# Shaping a nanobody against a Microbacterium monooxygenase

An asparagine on one of the target's helices stands out at this site, where the starting nanobody's CDR1 and CDR2 loops meet. The target is an antibiotic biosynthesis monooxygenase from Microbacterium. Every structure here is computed, and every gain, loss or tie is an estimate rather than a measurement.

Target sequence: MSELTGVGRFTFKDGQVEEFKRLSERCMQIVREQDTGTLQYDIFVSDDQSEAVVIERYRDSKAHTEHLEHIGPDLLNAVIATTATVEGWTLGNPTEEVRQKLADTEVRLLPTFLSLNGDA

Starting nanobody: QVQLQESGGGLVQAGGSLRLSCAASRSLDRNFLVNWYRQPPGMQRELVATIIGNDITEYADSVKGRFTISRDRARNTVYLQMNSLKPEDTGVYYCNAIKVAVSASALKNYWGQGTQVTVSS

The two are predicted to dock like this:
Amino acid sequence: MSELTGVGRFTFKDGQVEEFKRLSERCMQIVREQDTGTLQYDIFVSDDQSEAVVIERYRDSKAHTEHLEHIGPDLLNAVIATTATVEGWTLGNPTEEVRQKLADTEVRLLPTFLSLNGDA
Amino acid sequence: QVQLQESGGGLVQAGGSLRLSCAASRSLDRNFLVNWYRQPPGMQRELVATIIGNDITEYADSVKGRFTISRDRARNTVYLQMNSLKPEDTGVYYCNAIKVAVSASALKNYWGQGTQVTVSS
């Protein structure tokens, strides 16, 4: 029971959606070039460009940590700086170490109930 | 845990200047970004300025060129220098720090109590 899925819903500061997109392309390049345990990294933008949803799926808690190390705090902070609101969910069953880090945040942790492909 | 305390507000005539301070109870390292918001009387809170790290800054159009956000890491303090103040700048100014912990969706927001700024004509 080790796969983690992150879901984030973002709205943007005035005039910042194009910068969000540009920074997201940089994040995607890093995922393609450096991540080895990222199973899904999808970014969706509404037709009126007022919001985005990001879905990130990791093989395990270690892969999640490696992804964050590859992105780094400067790029991550730059992405967040373009946003007005963030709603977040972590889905799955993280290690105790990751669970403790999540507990210090406003993210909602929802453990797995059922999964078509099994609990990884 | 981080506590934020704003100071430096007050009454000032139009055209004047004020410097607001946001003192943090702990070091705000590079994993934090800091915003200043303001809430005009009877209106919604609005973003004024953002600082990322020590030197990347962004401003609302209404304050660009007049306000400057800066950071003194040694004092755990973020400043908002407000010049050429207008009556429209009147409101309660709030400091907001965001700690990015483990993902873009896993954040912690910290808010100060606010400091009143009143600009008379």
């Amino acid at each position: 029971m080790s796969e983690l899925t992150g879901v984030g819903r973002f709205t943007f500061k005035d005039g910042q959606v194009e910068e969000f997109k540009r920074l997201s392309e940089r994040c995607m390049q890093i995922v393609r070039e450096q991540d080895t345990g990222t199973l899904q990294y999808d970014i969706f933008v509404s037709d009126d460009q007022s919001e985005a949803v990001v879905i990130e799926r990791y093989r395990d808690s270690k892969a999640h940590t490696e992804h964050l190390e590859h992105i780094g705090p400067d790029l991550l902070n730059a992405v967040i700086a373009t946003t007005a609101t963030v709603e977040g969910w972590t889905l799955g069953n993280p290690t105790e170490e990751v669970r403790q880090k999540l507990a210090d945040t406003e993210v909602r942790l929802l453990p797995t109930f059922l999964s078509l492909n099994g609990d990884a | 845990q981080v506590q934020l305390q704003e100071s430096g507000g007050g009454l000032v005539q139009a055209g004047g200047s004020l410097r607001l301070s946001c003192a943090a109870s702990r070091s705000l390292d590079r994993n934090f970004l800091v915003n200043w918001y303001r809430q005009p009387p009877g209106m919604q809170r609005e973003l004024v300025a953002t600082i990322i790290g020590n030197d990347i800054t962004e401003y609302a159009d209404s304050v660009k060129g007049r306000f400057t956000i800066s950071r003194d890491r040694a004092r755990n303090t973020v400043y908002l220098q407000m010049n050429s103040l207008k009556p429209e700048d009147t409101g309660v100014y709030y400091c907001n720090a965001i700690k990015v912990a483990v993902s873009a969706s896993a954040l912690k927001n910290y808010w100060g109590q606010g400091t009143q700024v009143t600009v008379s004509s």

Numbering runs sequentially along each chain, without an antibody scheme. Mutations are always in the nanobody, and each variant is built on the current lead, the best design so far. Initially, CDR1 and CDR2 lie against the target helix bearing that asparagine, N77, while CDR3 reaches F10, V86 and the stretch from K101 to V107.

## CDR3 beside the target's V86

How does L107D fare compared with the starting design?

Result: It is predicted to fare worse and is dropped. The nanobody's L107 packs against the target's I80 and V86 and makes a main-chain hydrogen bond with E106. The variant has no reliable pose, but burying a charge against these nonpolar residues is probably costly.

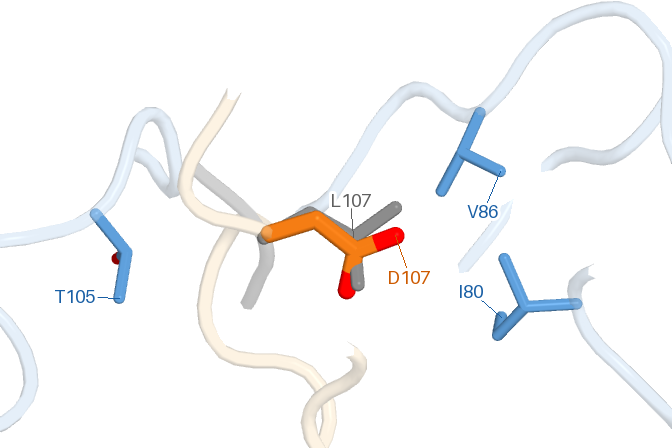
L107D overlaid on the earlier pose near I80, V86 and T105, with the old side chain gray, the new one orange and target residues blue. Dashes in these pictures mark polar contacts in a single prediction; the text counts only contacts that most of the models share.

## CDR1 and CDR2 along the N77 helix

Does N31W improve binding?

Result: Yes, predicted binding improves, and this becomes the current lead. The nanobody's N31 only grazes the target's P73 and N77, whereas tryptophan rests against L68, G72, P73 and L76. Its broad ring likely covers a nonpolar patch that asparagine leaves open.

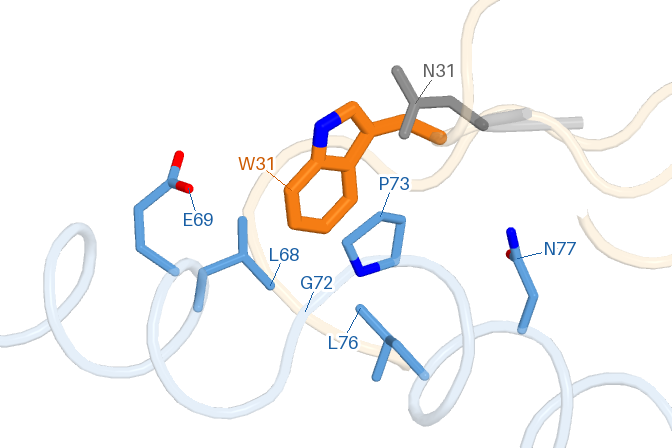
N31W with target residues L68, G72, P73 and L76.

Would I52L be preferred over the current lead?

Result: Yes, it is expected to bind far better and is carried forward. Isoleucine touches the target's N77, A78 and A81, while leucine keeps only N77. Nearby, the nanobody's G53 gains a backbone hydrogen bond to N77 and N54 settles against D74, though R30 and V102 lose backbone hydrogen bonds. Leucine branches farther from the main chain and may let CDR2 sit better, but the contacts do not fully explain so large a gain.

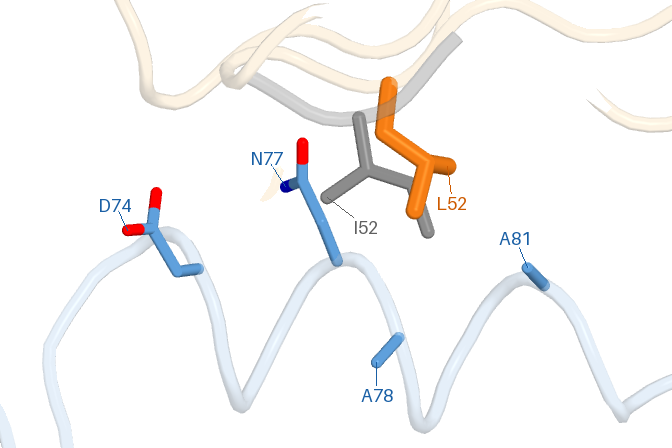
I52L with target residues D74, N77, A78 and A81.

How does N54D compare with the current lead?

Result: It fares far worse in the prediction and is discarded. The nanobody's N54 lies against the target's D74, but aspartate finds no steady partner. The pose shifts, breaking R30's salt bridge to D74 and forming one from R26 to the target's D104. Repulsion between the neighbouring aspartates is a plausible cause.

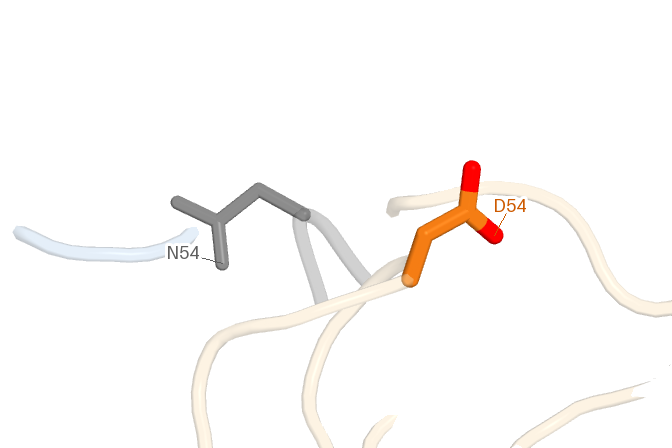
N54D, with the old binder laid onto the new pose.

## The CDR3 tip and its neighbours

Do V102Y, S103Y and L107K together improve binding?

Result: No, predicted binding falls sharply, and the lead stays. Y102 adds the target's L4 and V98 to valine's contacts, and Y103 reaches G6, E56 and H64, where serine hardly touched the target. K107 keeps V86 and the main-chain bond to E106 but loses I80. Extra contact evidently guarantees nothing, although no single mutation can be blamed.

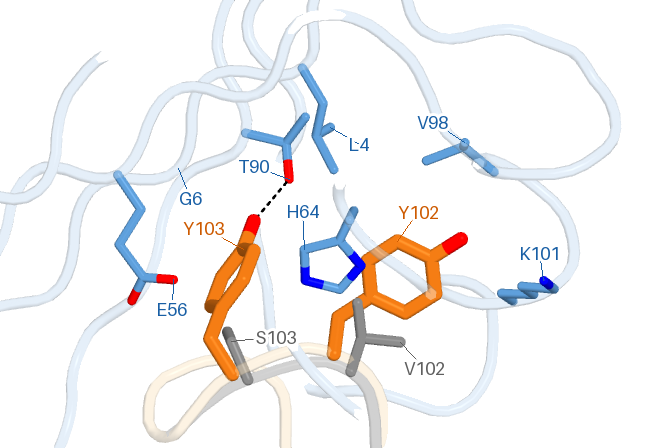
V102Y and S103Y with target residues L4, G6, E56, H64, V98 and K101.

Would L33N, L52Q and V102W be preferred as a set?

Result: No, the current lead is expected to bind far better. In it, L33 rests on the target's N77 and I80, L52 on N77, and V102 on H64, K101 and L102. The variant cannot be placed with confidence. Making the leucines polar, enlarging the tip, or both could be responsible.

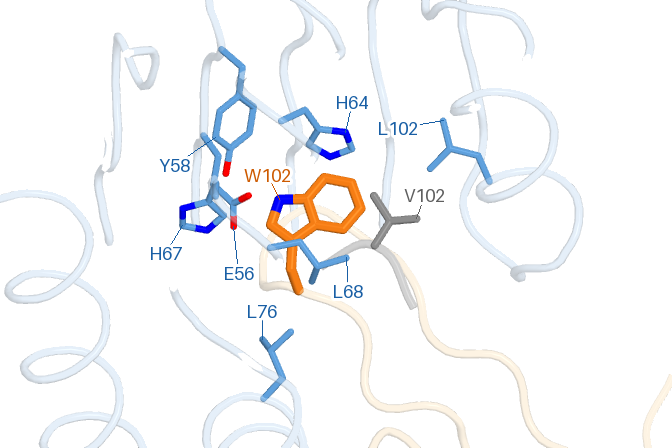
V102W overlaid on the earlier pose near target residues H64, L68 and L102.

How does the combination of G53N, S103D and L107I fare?

Result: It is predicted to fare about equally, so the lead is unchanged. N53 retains the backbone bond to the target's N77 and adds a hydrogen bond to D74, while the nanobody's R30 loses its salt bridge there. D103 bonds to the target's H64 but sits near the like-charged E56, and I107 preserves leucine's contacts. Gains and costs may cancel.

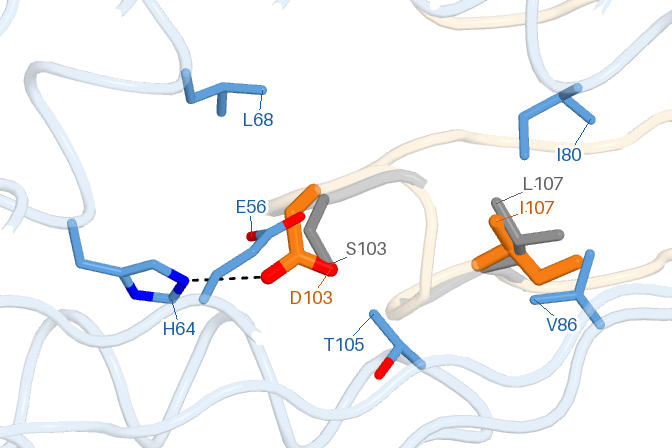
L107I and S103D with target residues E56, H64, I80 and V86.

Do A101P, N109R and Y110D improve binding?

Result: No, computed binding is far weaker, and none is kept. P101 presses on the target's L68, which alanine only brushed. R109 loses asparagine's hydrogen bonds to E106, and D110 gives up tyrosine's faint contact with D104. The pose moves, taking the nanobody's V102 off H64, K101 and L102. Losing the E106 bonds may contribute, but that effect is not isolated.

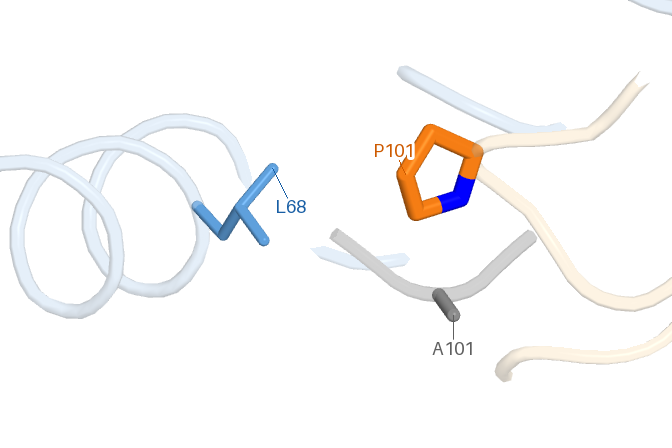
A101P near target residue L68, with the old binder laid onto the new pose.

## CDR1 over the target's I80

Would L33T be preferred over the current lead?

Result: No, the lead is predicted to bind better and remains. Leucine packs against the target's N77 and I80, while threonine just skims N77. The nanobody's L52 and G53 also lose N77, and V100 loses I80. The shorter side chain seems unable to support this cluster.

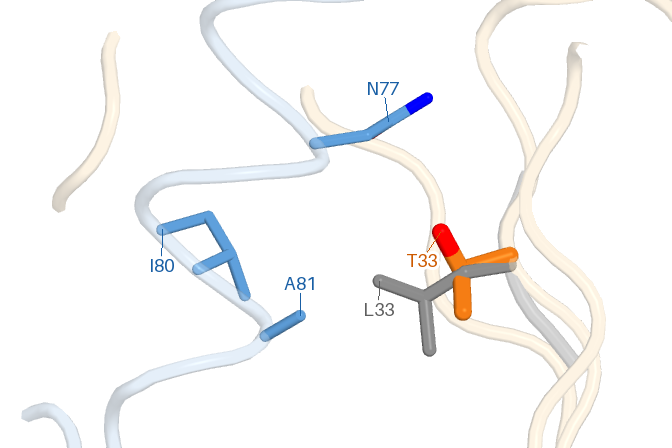
L33T with target residues N77, I80 and A81.

How does L33S fare?

Result: It is predicted to fare far worse and is set aside. Serine keeps no steady contact where leucine met the target's N77 and I80, and the nanobody's L52 and G53 again leave N77. Smaller and more polar than threonine, it probably fills the space even less well.

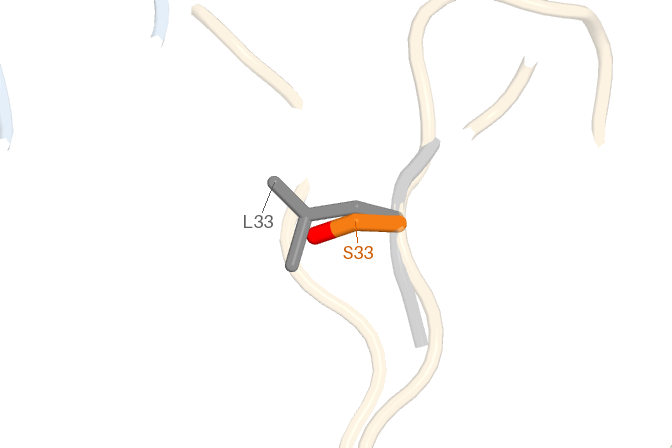
L33S, with the old binder laid onto the new pose.

## CDR3 at the strands, and the flanking loops

Does S105T improve binding?

Result: No, predicted binding is on a par, and serine stays. Serine lightly touches the target's strands around G8, F10 and V86. Threonine sits more firmly on G8 and F10, but its added methyl group appears to bring no net benefit.

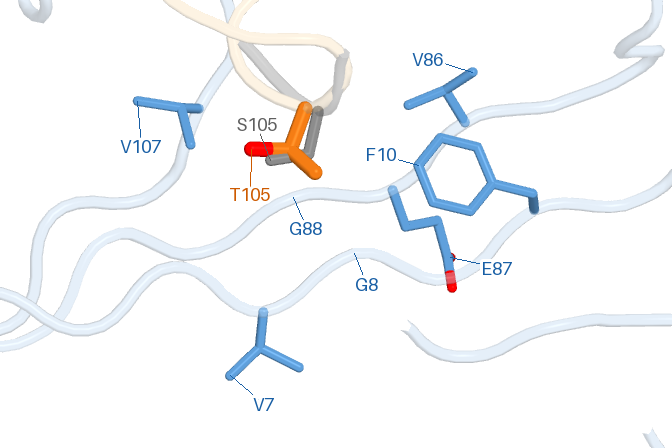
S105T with target residues G8, F10 and V86.

Would W31F, L52I and V102Y together be preferred?

Result: No, the current lead is expected to bind far better. The variant has no trustworthy pose to compare with W31 on the target's P73 patch, L52 on N77 and V102 on H64, K101 and L102. It undoes the favourable I52L mutation, which may account for part of the loss.

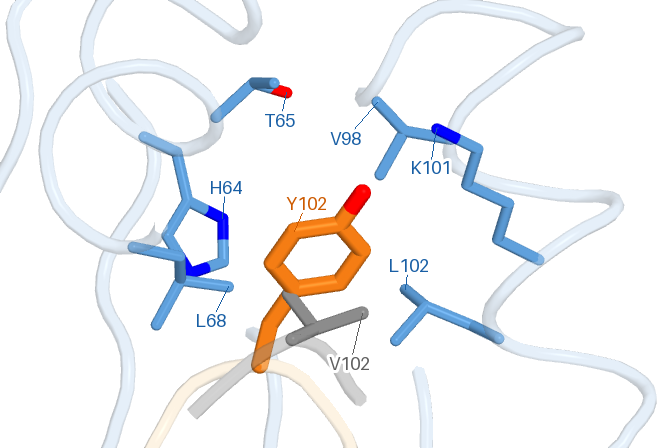
V102Y with target residues H64, L68, K101 and L102.

How do L33V, S103A and K108L fare together?

Result: They fare worse in the prediction and are dropped. V33 keeps the target's N77 but loses I80, and the nanobody's L52 and G53 come off N77. A103 makes as little contact as serine, and L108 lies against the target's D104 as lysine did. The resemblance to L33T suggests, without proving, that shortening position 33 is the trouble.

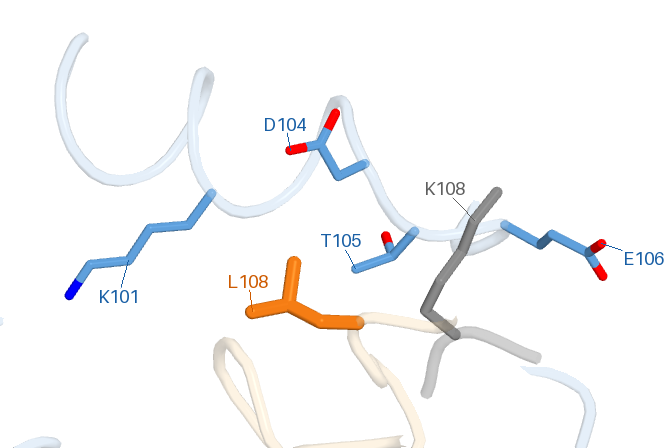
K108L with target residues K101, D104, T105 and E106.

Do L52F, S103R and Y110F improve binding?

Result: No, predicted binding declines steeply, and the lead holds. In the lead, L52 rests on the target's N77, S103 grazes E56 and L68, and Y110 grazes D104. No dependable pose emerges for the variant. Crowding at 52 or 103 is possible, but there are no contacts to confirm it.

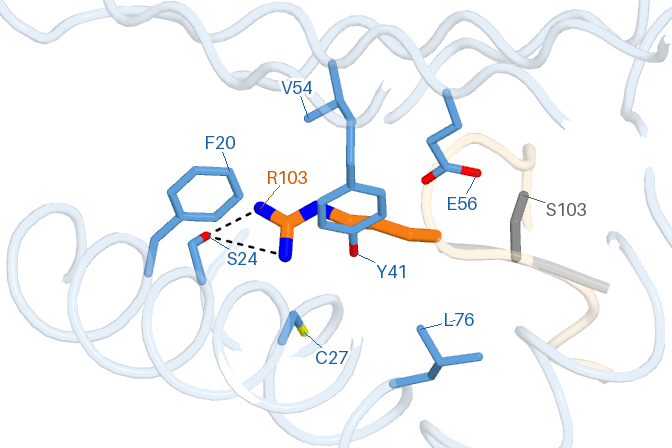
S103R with target residues F20, Y41, E56 and L76.

Would G53H, V100L and S105V be preferred?

Result: No, the current lead is predicted to bind far better. L100 adds the target's N77 to valine's L76 and I80, and V105 sits more snugly on the strands than serine. However, H53 loses glycine's backbone bond to N77, and the nanobody's R30 loses its salt bridge to D74. These polar losses may outweigh the added packing.

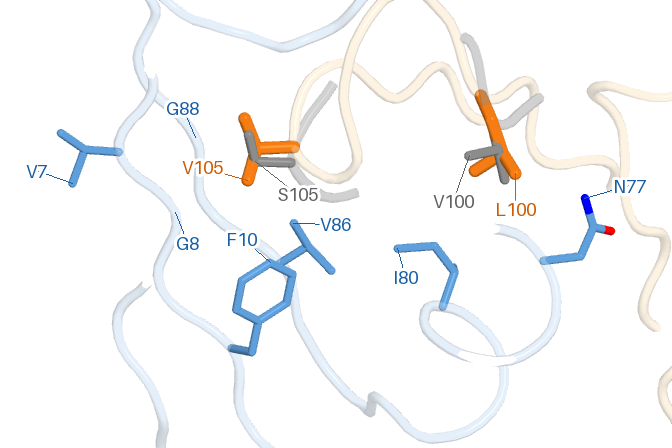
S105V and V100L with target residues G8, F10, N77 and I80.

How does the combination of S103G, A104P and L107I fare?

Result: It is predicted to fare better and becomes the current lead. G103, like serine, hardly touches the target. P104 keeps alanine's contact with the target's F10 and adds L76, while I107 retains I80, V86 and the E106 bond. The nanobody's R30 regains its backbone bond to N77, though W31 leaves L68 and V102 leaves H64. Glycine and proline may suit a tight turn, but the credit belongs to the set.

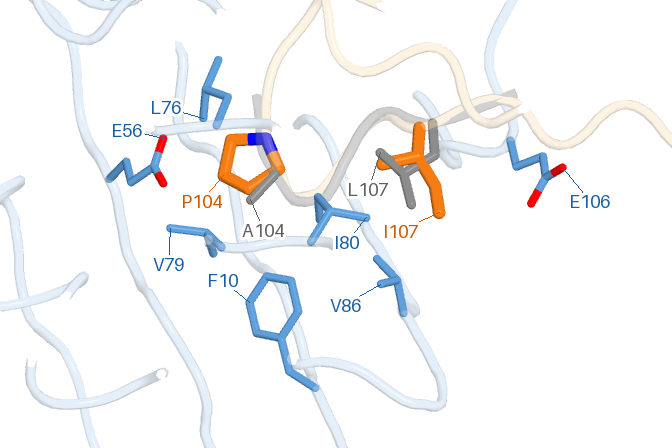
L107I and A104P with target residues F10, L76, I80 and V86.

## CDR1 beside the target's A81

Does L33K improve binding?

Result: No, predicted binding is far weaker, and leucine stays. In the current lead it packs against the target's N77, I80 and A81, whereas the lysine variant yields no convincing pose. Lysine has the length, but its charged tip probably suits this largely nonpolar spot poorly.

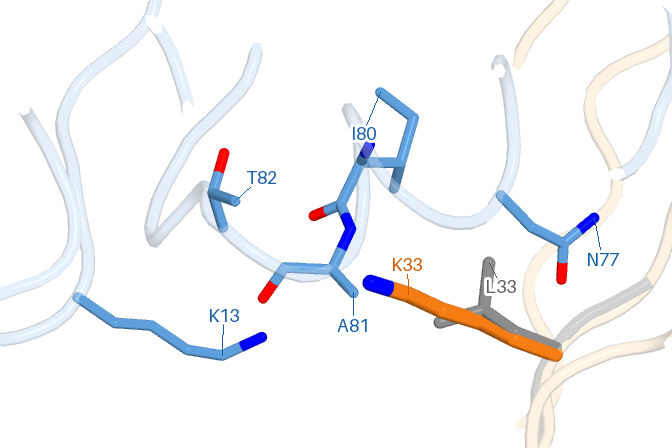
L33K overlaid on the earlier pose near target residues N77, I80 and A81.

## What the target wants from a binder

The best design overall carries N31W, I52L, S103G, A104P and L107I. It is predicted to bind far better than the starting nanobody, with a confidently modelled interface.

Final nanobody: QVQLQESGGGLVQAGGSLRLSCAASRSLDRWFLVNWYRQPPGMQRELVATILGNDITEYADSVKGRFTISRDRARNTVYLQMNSLKPEDTGVYYCNAIKVAVGPSAIKNYWGQGTQVTVSS

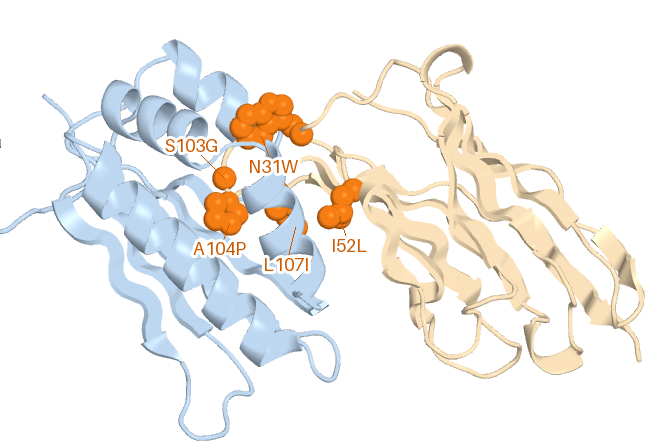
The final complex, with the target pale blue, the binder pale orange and side chains that differ from the start as orange spheres.

Along the target's N77 helix, the predictions favor tryptophan at nanobody position 31, covering G72, P73 and L76, and leucines at 33 and 52, meeting at N77. The target's D74 suits a salt bridge from the nanobody's R30 and a neutral neighbour at 54.

In CDR3, they favor compact nonpolar residues: valines at 100 and 102, the G103 and P104 pair beside the target's F10, and isoleucine or leucine at 107 against I80 and V86. The best design also keeps the salt bridge from K99 to the target's D104 and the hydrogen bonds from I107 and N109 to its E106.

The predictions disfavor a shorter or charged residue at 33 and aspartate at 54 or 107. Large side chains at 102 or 103 also appear only in variants predicted to be far worse, though always alongside other mutations.